Mutating a minibinder against a TetR family regulator

A methionine, with its long, flexible, nonpolar side chain, sits among leucines and phenylalanines on the largely helical surface studied here. The target was a TetR family transcriptional regulator from Streptococcus gallolyticus, possibly one domain of it, and the binder was a three-helix protein of 77 residues. All structures and effects come from computer prediction, and none was confirmed by experiment.

Target sequence: MGVYEVARKNRKKAIRDSFWKLYKIKEINRITVSEIAELAGIHRVSFYRYYQDVYQVLEEIESELLNQLAELDLSQIDQIDGLTALGYQIFNLIRNNNDYLYILLKEQKDFEFKKKFYSFFEQKIQLLFQEEGTNNSSLQESMKKLTSHLIVECFISCATNKNLTFEDLETYILGIMSDGFYQTLANQFALKNIIKPS

Starting binder: SKANFPFYVLALASLQGARQLFEGGDMSDDELRDFLDALEAEVDRRAQDPTDDDETKSLRRAAYAGIAFLREAIRQR

In silico complex, binder last:
Amino acid sequence: MGVYEVARKNRKKAIRDSFWKLYKIKEINRITVSEIAELAGIHRVSFYRYYQDVYQVLEEIESELLNQLAELDLSQIDQIDGLTALGYQIFNLIRNNNDYLYILLKEQKDFEFKKKFYSFFEQKIQLLFQEEGTNNSSLQESMKKLTSHLIVECFISCATNKNLTFEDLETYILGIMSDGFYQTLANQFALKNIIKPS
Amino acid sequence: SKANFPFYVLALASLQGARQLFEGGDMSDDELRDFLDALEAEVDRRAQDPTDDDETKSLRRAAYAGIAFLREAIRQR
Repeated sequence: MGVYEVARKNRKKAIRDSFWKLYKIKEINRITVSEIAELAGIHRVSFYRYYQDVYQVLEEIESELLNQLAELDLSQIDQIDGLTALGYQIFNLIRNNNDYLYILLKEQKDFEFKKKFYSFFEQKIQLLFQEEGTNNSSLQESMKKLTSHLIVECFISCATNKNLTFEDLETYILGIMSDGFYQTLANQFALKNIIKPS
Repeated sequence: SKANFPFYVLALASLQGARQLFEGGDMSDDELRDFLDALEAEVDRRAQDPTDDDETKSLRRAAYAGIAFLREAIRQR
């Protein structure tokens, strides 16, 4: 990478870091170029050398995250070891981008970004339903969306906690999907009146 | 046989996803009820498979318990 390209990347990074400090605390429509430039230590004209507006800064950050997700190795997803390796890559991608992803998905609730992020998991789960043979397409669609929601929330919760490992995530997902679900019901809602299936 | 096992795994995952959305206010009573009705009908259909092994039967029981739990959650709102 040449000297010009390194300097350009450093300038863009300064702008994005300054934008991100503001985006953590307020909505994008309340962020001005002047605020970003002041925080970045640059003149407002320098901002416009790289971006047309504040929204383009956000779009660049979001696109880079989605590109990282799209670049994950899917070549062996039809094998158990391939699914585990993909899960590990996703876990590390989320852990390495924790600050961005938490703000985008949980605090700012960028719905278009969330939709794109979740669609990756929905595509993988769709393949499992093709092998299930269910006749009810409305049920299949609901199960796909609901399962994707659970999986993404589990990955985010585990990857954003520095004390948890990928193996902890696997154990947690398996525990949710087994007899632990039934015992959680008994504890959380005081379900004395629920008839247990026999 | 484990032919129905993957379906019950996905059913349990979808029930937990539905619980999270319902408790967070992102899923209406009617949407949840429609999902539970459709899921229970499919579980009932698969429950007639005499070849299910003990592990598959265990997941089926958990799926029925999850359905019952969420139906009760609707009644308590």

That methionine, target Met143, met binder residues Phe7, Ser14 and Leu39. The binder's helix 1 also reached target Leu128, Phe129, Leu146, Leu150 and Met177, while helix 2 covered Leu139 and helix 3 lay near Tyr182 and Leu185. Each step mutated the reference, meaning the best binder so far, and was compared with it.

1. Ala13→Arg/Leu21→Phe/Glu23→Met was predicted to bind far worse. In helix 1, Ala13 had rested against target Thr147 and Leu21 against His149, while Glu23 had no regular partner. The variant could not be placed reliably. Arginine may have been too long for an alanine's space, but the mutations were not tested separately.

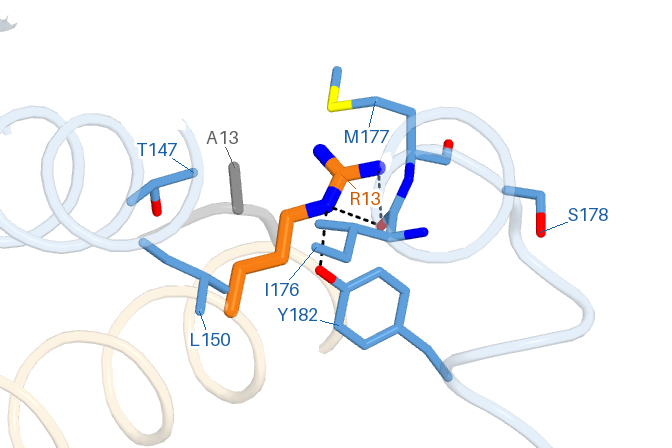
Ala13→Arg near target Thr147, Leu150 and Met177, with the old side chain gray, the new one orange and target residues blue. Here and below, any dashes link polar atoms that lie close in one sampled model; the text counts only contacts that most of the models share.

2. With Phe69→Tyr, predicted binding stayed about the same, and the reference was kept. This helix 3 phenylalanine had touched target Leu185 and Phe189, whereas tyrosine, with its added hydroxyl, found no lasting contact. The binder shifted, parting its Leu12 from target Met177 and its Gln16 from Ile176. These contacts seemed individually dispensable.

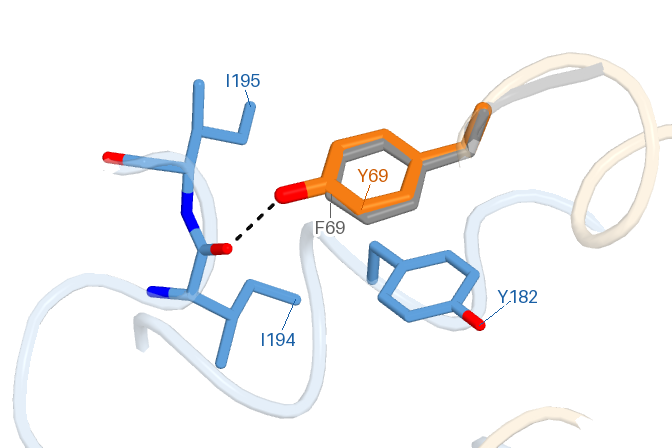
Phe69→Tyr near target Tyr182, Ile194 and Ile195, with the old binder overlaid on the new pose.

3. Ser14→Asp/Ala68→Ser/Phe69→Met made predicted binding much worse, and no dependable complex emerged. Ser14 in helix 1 had nestled against target Met143 and Leu146. In helix 3, Ala68 had grazed target Ile194 and Phe69 had met Leu185 and Phe189. A carboxylate beside nonpolar side chains is costly, which made Asp14 a plausible, unproven cause.

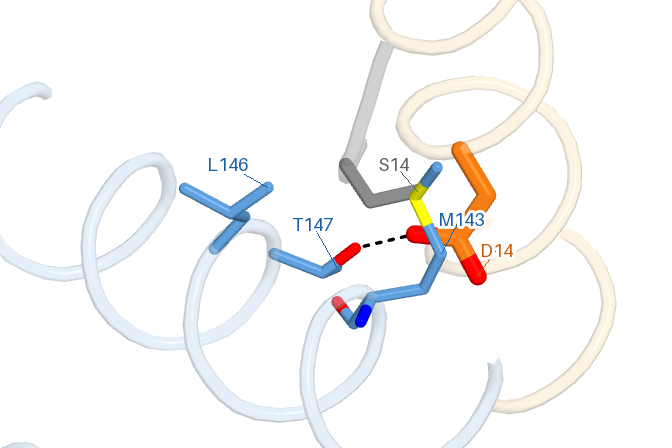
Ser14→Asp beside target Met143, Leu146 and Thr147.

4. Gln16→Lys/Phe35→Ala/Glu72→Lys was also expected to bind far worse. Gln16 in helix 1 had lain against target Leu150, Ile176 and Phe181, and Phe35 in helix 2 had covered Leu139, Ser142 and Leu146. Glu72 in helix 3 had no consistent contact. The variant's position was uncertain; a charge among hydrophobic residues or the loss of a large ring could each explain the decline.

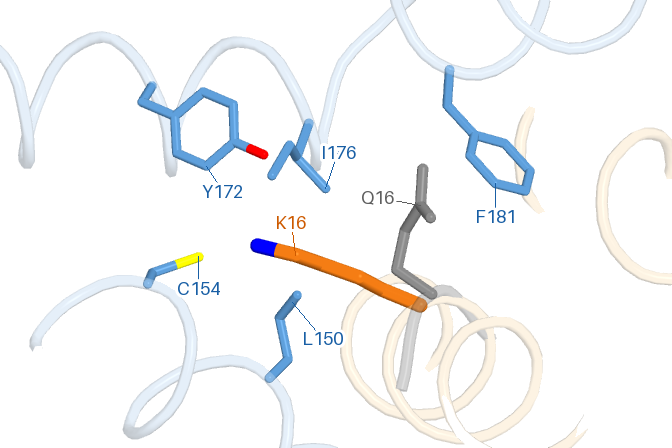
Gln16→Lys near target Leu150, Ile176 and Phe181, with the variant overlaid on the earlier pose.

5. For Ala13→Glu/Glu42→Ser/Phe69→Val, the prediction was far worse binding. The binder adopted a different pose. Position 13 left target Thr147 to hydrogen-bond with Ser157, position 42 in helix 2 left Leu139 to bond with the backbone of Gly175, and Val69 had no stable partner. The new hydrogen bonds apparently did not compensate for abandoning the original arrangement.

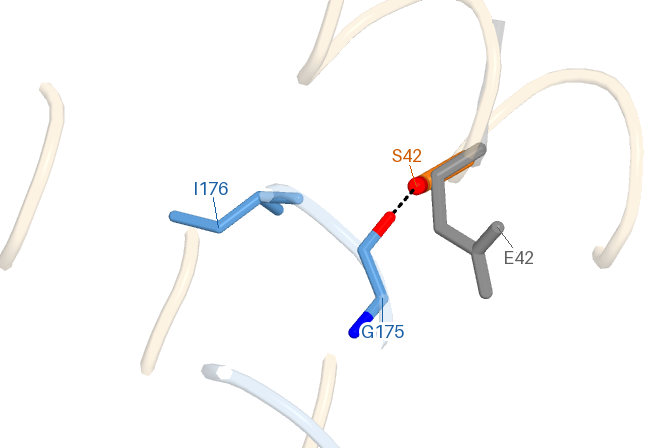
Glu42→Ser near target Gly175 and Ile176, with the old binder overlaid on the new pose.

6. Leu10→Met/Ala18→His/Tyr64→Phe was predicted to bind much worse. In helix 1, Leu10 had fitted against target Leu128 and Phe129, and Ala18 against Leu146; Tyr64 in helix 3 had no regular contact. No trustworthy placement was found. Histidine may have crowded Leu146, although the loss of leucine's branched shape could also have mattered.

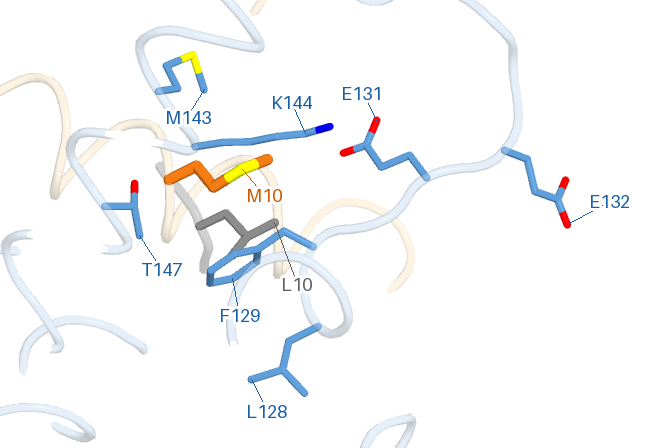
Leu10→Met among target Leu128, Phe129, Met143 and Thr147.

7. Ser14→Thr alone was enough for far worse predicted binding. Serine had sat against target Met143 and Leu146, and with threonine the complex became uncertain. Threonine keeps the hydroxyl but adds a methyl branch close to the backbone, and it is less favorable in helices. The likely lesson was that this position had very little spare room, consistent with step 3.

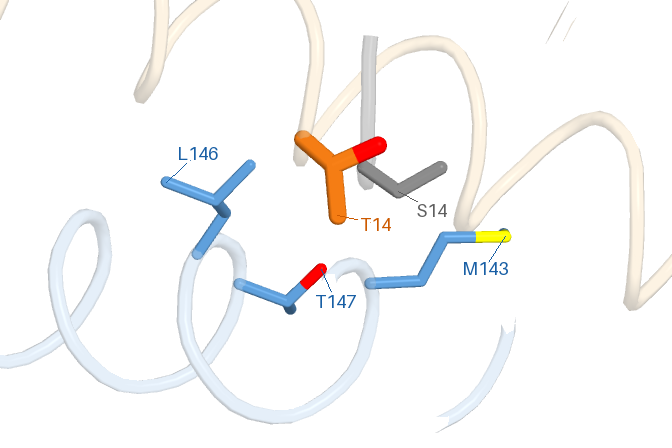
Ser14→Thr beside target Met143, Leu146 and Thr147.

8. Arg46→Ser was predicted to bind worse. The helix 2 arginine had only brushed target Glu132 and Thr134, and serine made no lasting contact. The binder shifted, separating its Gln16 from target Ile176 and its Ala38 from Leu139. A long, positive side chain near Glu132 may have steadied the pose more than its light contact suggested.

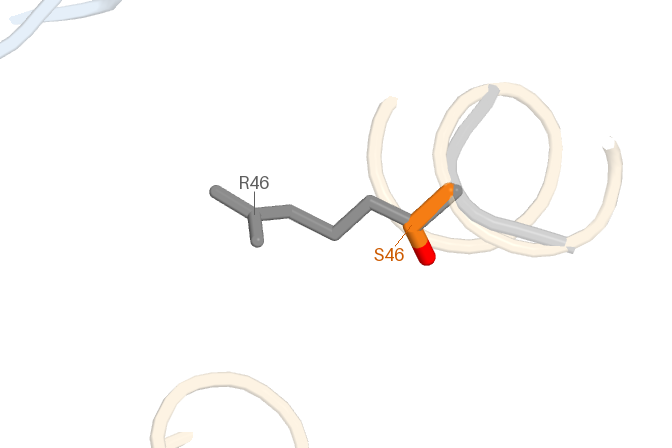
Arg46→Ser, with the old binder overlaid on the new pose and no target residue close enough to draw.

9. Leu12→Val/Ser14→Phe/Ala38→Tyr gave far worse predicted binding and no credible pose. Leu12 in helix 1 had touched target Met177, Ser14 had met Met143 and Leu146, and Ala38 in helix 2 had met Leu139. Aromatic rings often suit nonpolar surfaces, but here they replaced small residues already in contact. Crowding was a reasonable inference, though no mutation was isolated.

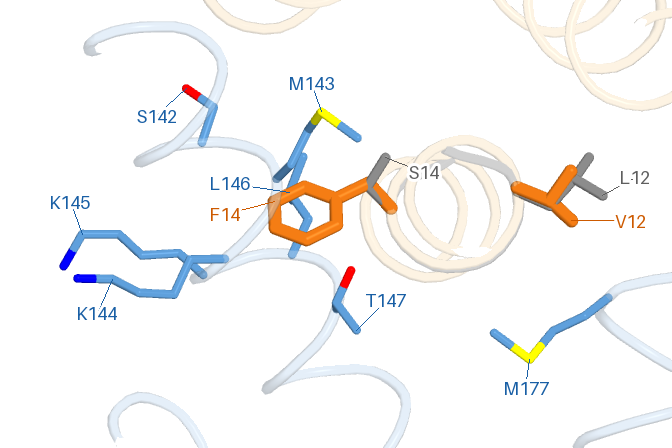
Ser14→Phe and Leu12→Val near target Met143, Leu146 and Met177, with the variant overlaid on the earlier pose.

10. Phe69→Trp left predicted binding essentially unchanged and was not adopted. Tryptophan touched the same target residues as phenylalanine, Leu185 and Phe189. Together with step 2, this suggested a position with room for different aromatic rings but little reward for a larger one.

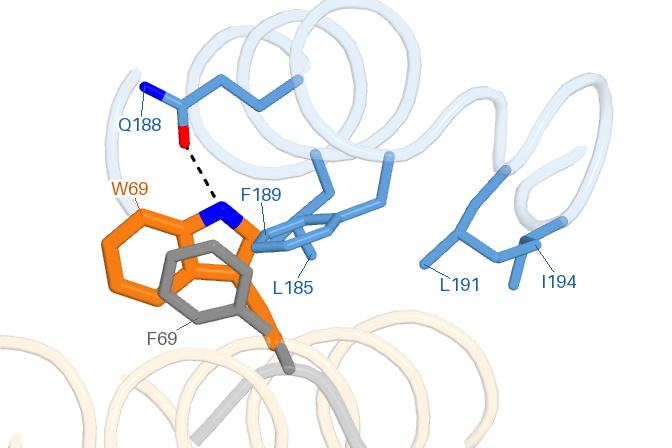
Phe69→Trp near target Leu185, Gln188 and Phe189.

11. Ala11→His was expected to bind far worse. This helix 1 alanine had only skimmed target Met143, yet with histidine the binder could not be positioned with confidence. A bulky, polar ring probably did not fit there. A residue with little contact may still matter because it leaves room for the helix to approach.

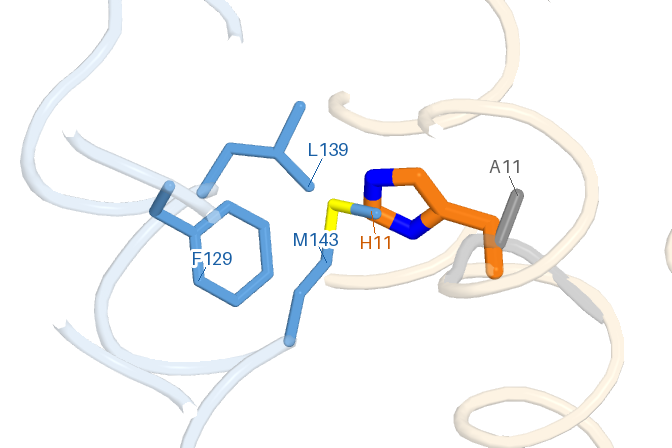
Ala11→His near target Phe129, Leu139 and Met143, with the variant overlaid on the earlier pose.

12. Gly66→Ala made no appreciable difference to predicted binding, so the reference stood. The helix 3 glycine had grazed target Phe181, while alanine had no regular contact, and binder Leu12 lost touch with target Met177. Alanine generally stabilizes helices relative to glycine, but no benefit appeared at this interface.

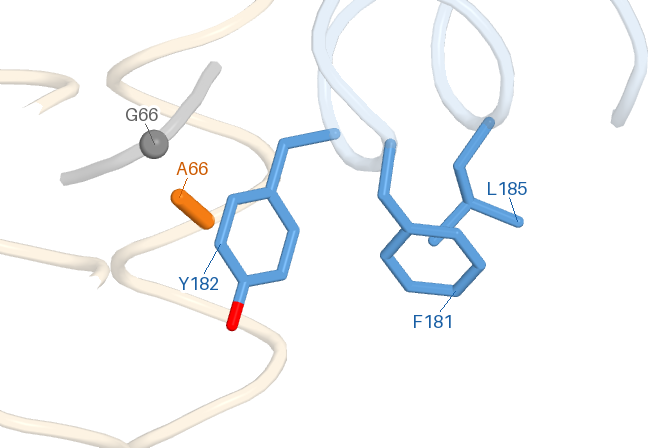
Gly66→Ala near target Phe181, Tyr182 and Leu185.

13. Ser14→Tyr/Ala38→Glu/Phe69→His was predicted to bind much worse, with no reliable structure for the complex. It put a large ring where serine had met target Met143 and Leu146, a charge where alanine had met Leu139, and a more polar ring where phenylalanine had met Leu185 and Phe189. The causes could not be separated, but crowding at position 14 again fitted the result.

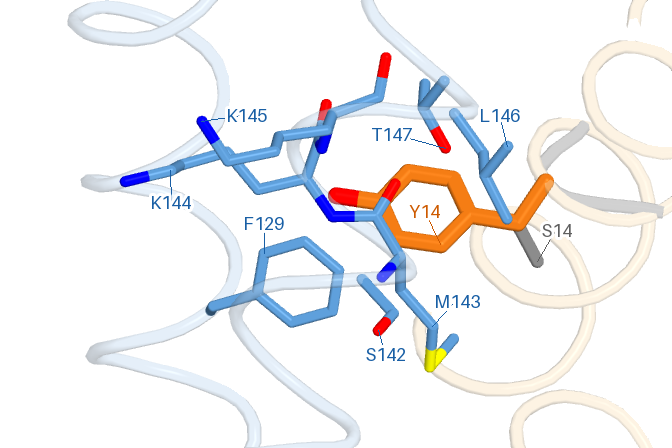
Ser14→Tyr near target Met143, Leu146 and Thr147, with the variant overlaid on the earlier pose.

14. Pro6→Arg/Gln20→Phe/Ala73→Arg was predicted to bind far better and became the reference. Pro6, early in helix 1, had only brushed target Glu132; arginine lay along Ile77, Asp78 and Leu128 and formed a salt bridge with Glu131. Gln20 had lightly touched target His149, Leu150 and Glu153, whereas phenylalanine settled against Leu150. Position 73 in helix 3 had no lasting contact in either form. Binder Lys2 also gained target Asp78, and Phe5 gained Ile77 and Asp78. Arginine's nonpolar stem and charged tip seemed well matched to this mixed patch, and removing proline may have helped the helix, but the gain belonged to the three mutations together.

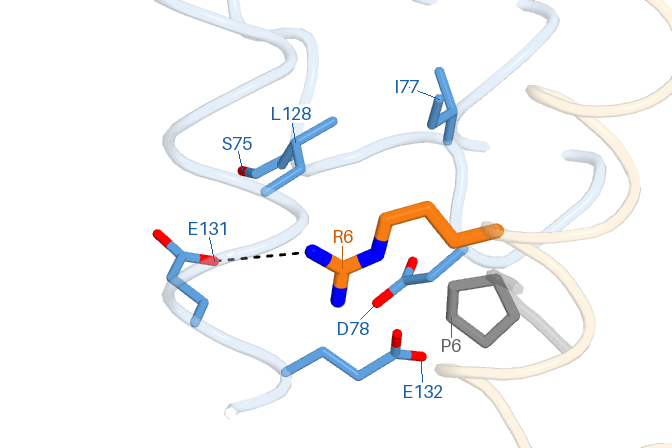
Pro6→Arg among target Ile77, Asp78, Leu128, Glu131 and Glu132.

15. Phe20→Met was predicted to bind better still and was carried forward with Arg6 and Arg73. Phenylalanine had engaged target Leu150, while methionine reached His149 and Glu153 as well. Binder Gln16 gained target Tyr172, although Arg6 lost Asp78 and Leu39 lost Met143. A flexible, unbranched chain probably followed this stretch of target helix more closely than a rigid ring.

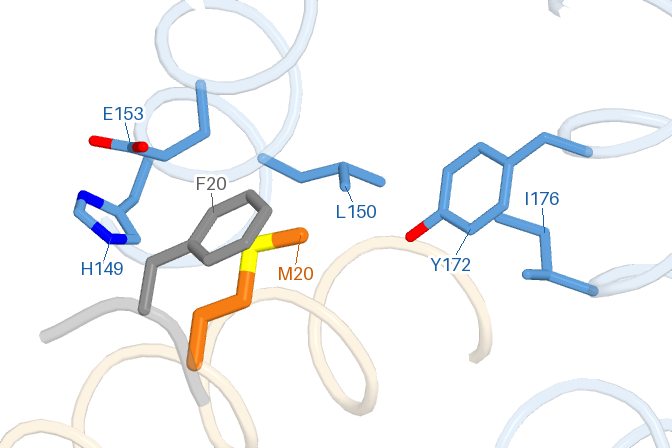
Phe20→Met beside target His149, Leu150 and Glu153.

16. Phe7→His/Leu10→Gln/Glu42→Trp made predicted binding worse. In helix 1, position 7 exchanged target Phe129 and Met143 for Glu131. Leu10 had touched target Ile77, Ile125 and Phe129, with a backbone hydrogen bond to Thr147; glutamine touched Phe129 and Met143. Trp42 kept target Leu139, added Met143 and hydrogen-bonded to Glu131. Elsewhere, binder Phe5, Arg6 and Gln16 gained contacts, but Arg6 lost its salt bridge, Ala3 left target Glu132 and Val9 left Ile77. The broken bridge and the polar replacements near Phe129 plausibly outweighed the gains.

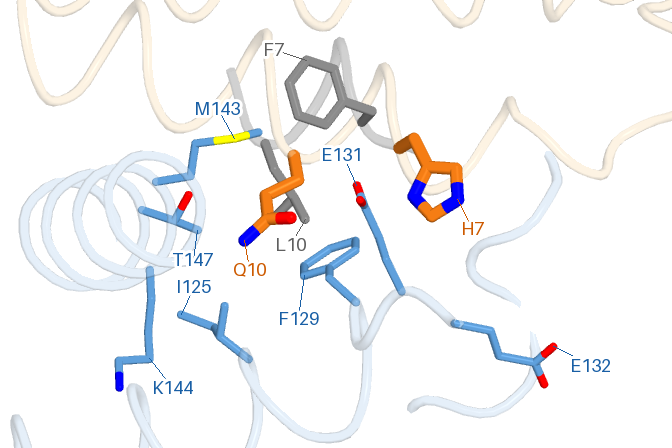
Leu10→Gln and Phe7→His near target Ile125, Phe129, Glu131 and Met143.

17. With Ala3→His/Ala18→Lys/Leu59→Val, predicted binding was far worse and the pose unresolved. In the reference, Ala3 in helix 1 had met target Glu132, Ala18 had met Leu146, and Leu59 in helix 3 had met Met177. As in step 6, a larger, polar residue at position 18 accompanied a large decline, which suggested limited space without establishing it.

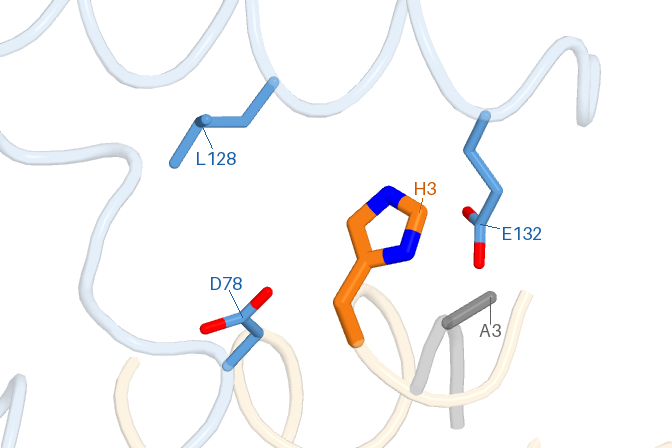
Ala3→His near target Asp78, Leu128 and Glu132, with the variant overlaid on the earlier pose.

18. Lys2→Leu/Phe5→Ile/Glu42→Leu was expected to bind far worse, and no convincing complex was obtained. At the start of helix 1, Lys2 had touched target Asp78 and Phe5 had spanned Ile77, Asp78, Gln79 and Ile80; Glu42 had touched Leu139. Losing a positive charge beside aspartate or a broad ring across this loop may have been responsible, though Leu42 could not be excluded.

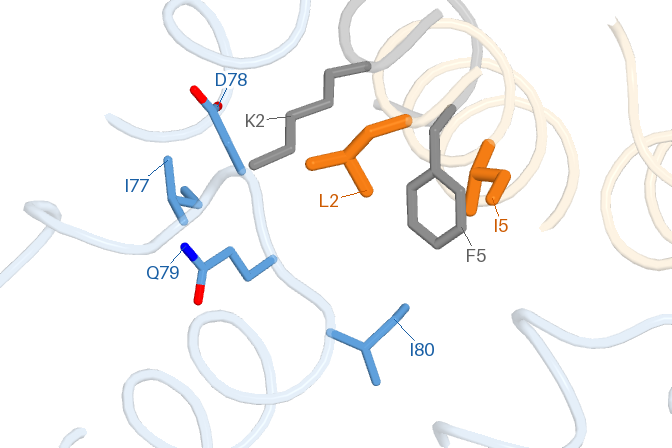
Phe5→Ile and Lys2→Leu beside target Ile77, Asp78, Gln79 and Ile80.

The best design overall came from step 15 and differed from the start by Pro6→Arg/Gln20→Met/Ala73→Arg. It was predicted to bind far better than the starting binder, with a confidently modelled interface.

Final binder: SKANFRFYVLALASLQGARMLFEGGDMSDDELRDFLDALEAEVDRRAQDPTDDDETKSLRRAAYAGIAFLRERIRQR

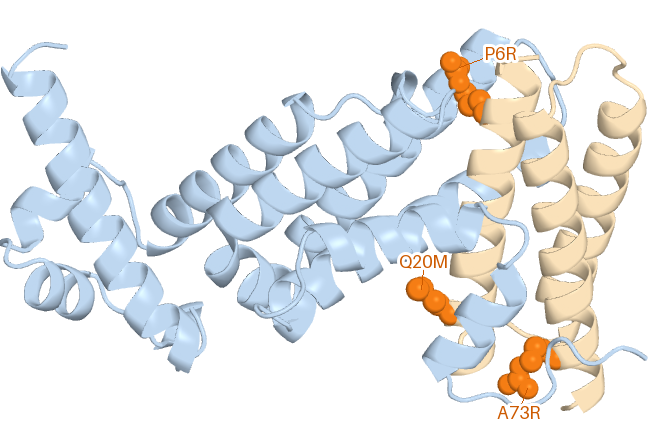
The whole final complex, with the target pale blue, the binder pale orange and side chains that differ from the start as orange spheres.

The predictions favored a binder whose helix 1 carried most of the interface. Its best form had hydrophobic Phe7 and Leu10 against target Phe129, an aromatic Phe5 across the Ile77 region, and positive Lys2 and Arg6 facing Asp78 and Glu131, although these were tested only in combinations. Position 20 preferred flexible methionine to phenylalanine along target His149, Leu150 and Glu153.

Helices 2 and 3 supplied support. Binder Phe35 covered target Leu139 and Leu146, and Arg46, worth retaining, formed a salt bridge with Glu132 in the final model, as Arg61 did with Asp179. Position 69 accepted phenylalanine, tyrosine or tryptophan about equally in the starting design.

Above all, the predictions favored small side chains facing target Met143 and Leu146: alanine at binder position 11, serine at 14 and, less certainly, alanines at 13, 18 and 38. They argued against adding bulk, branching or charge at these close contacts and, more tentatively, against polar replacements for the hydrophobic residues beside target Phe129.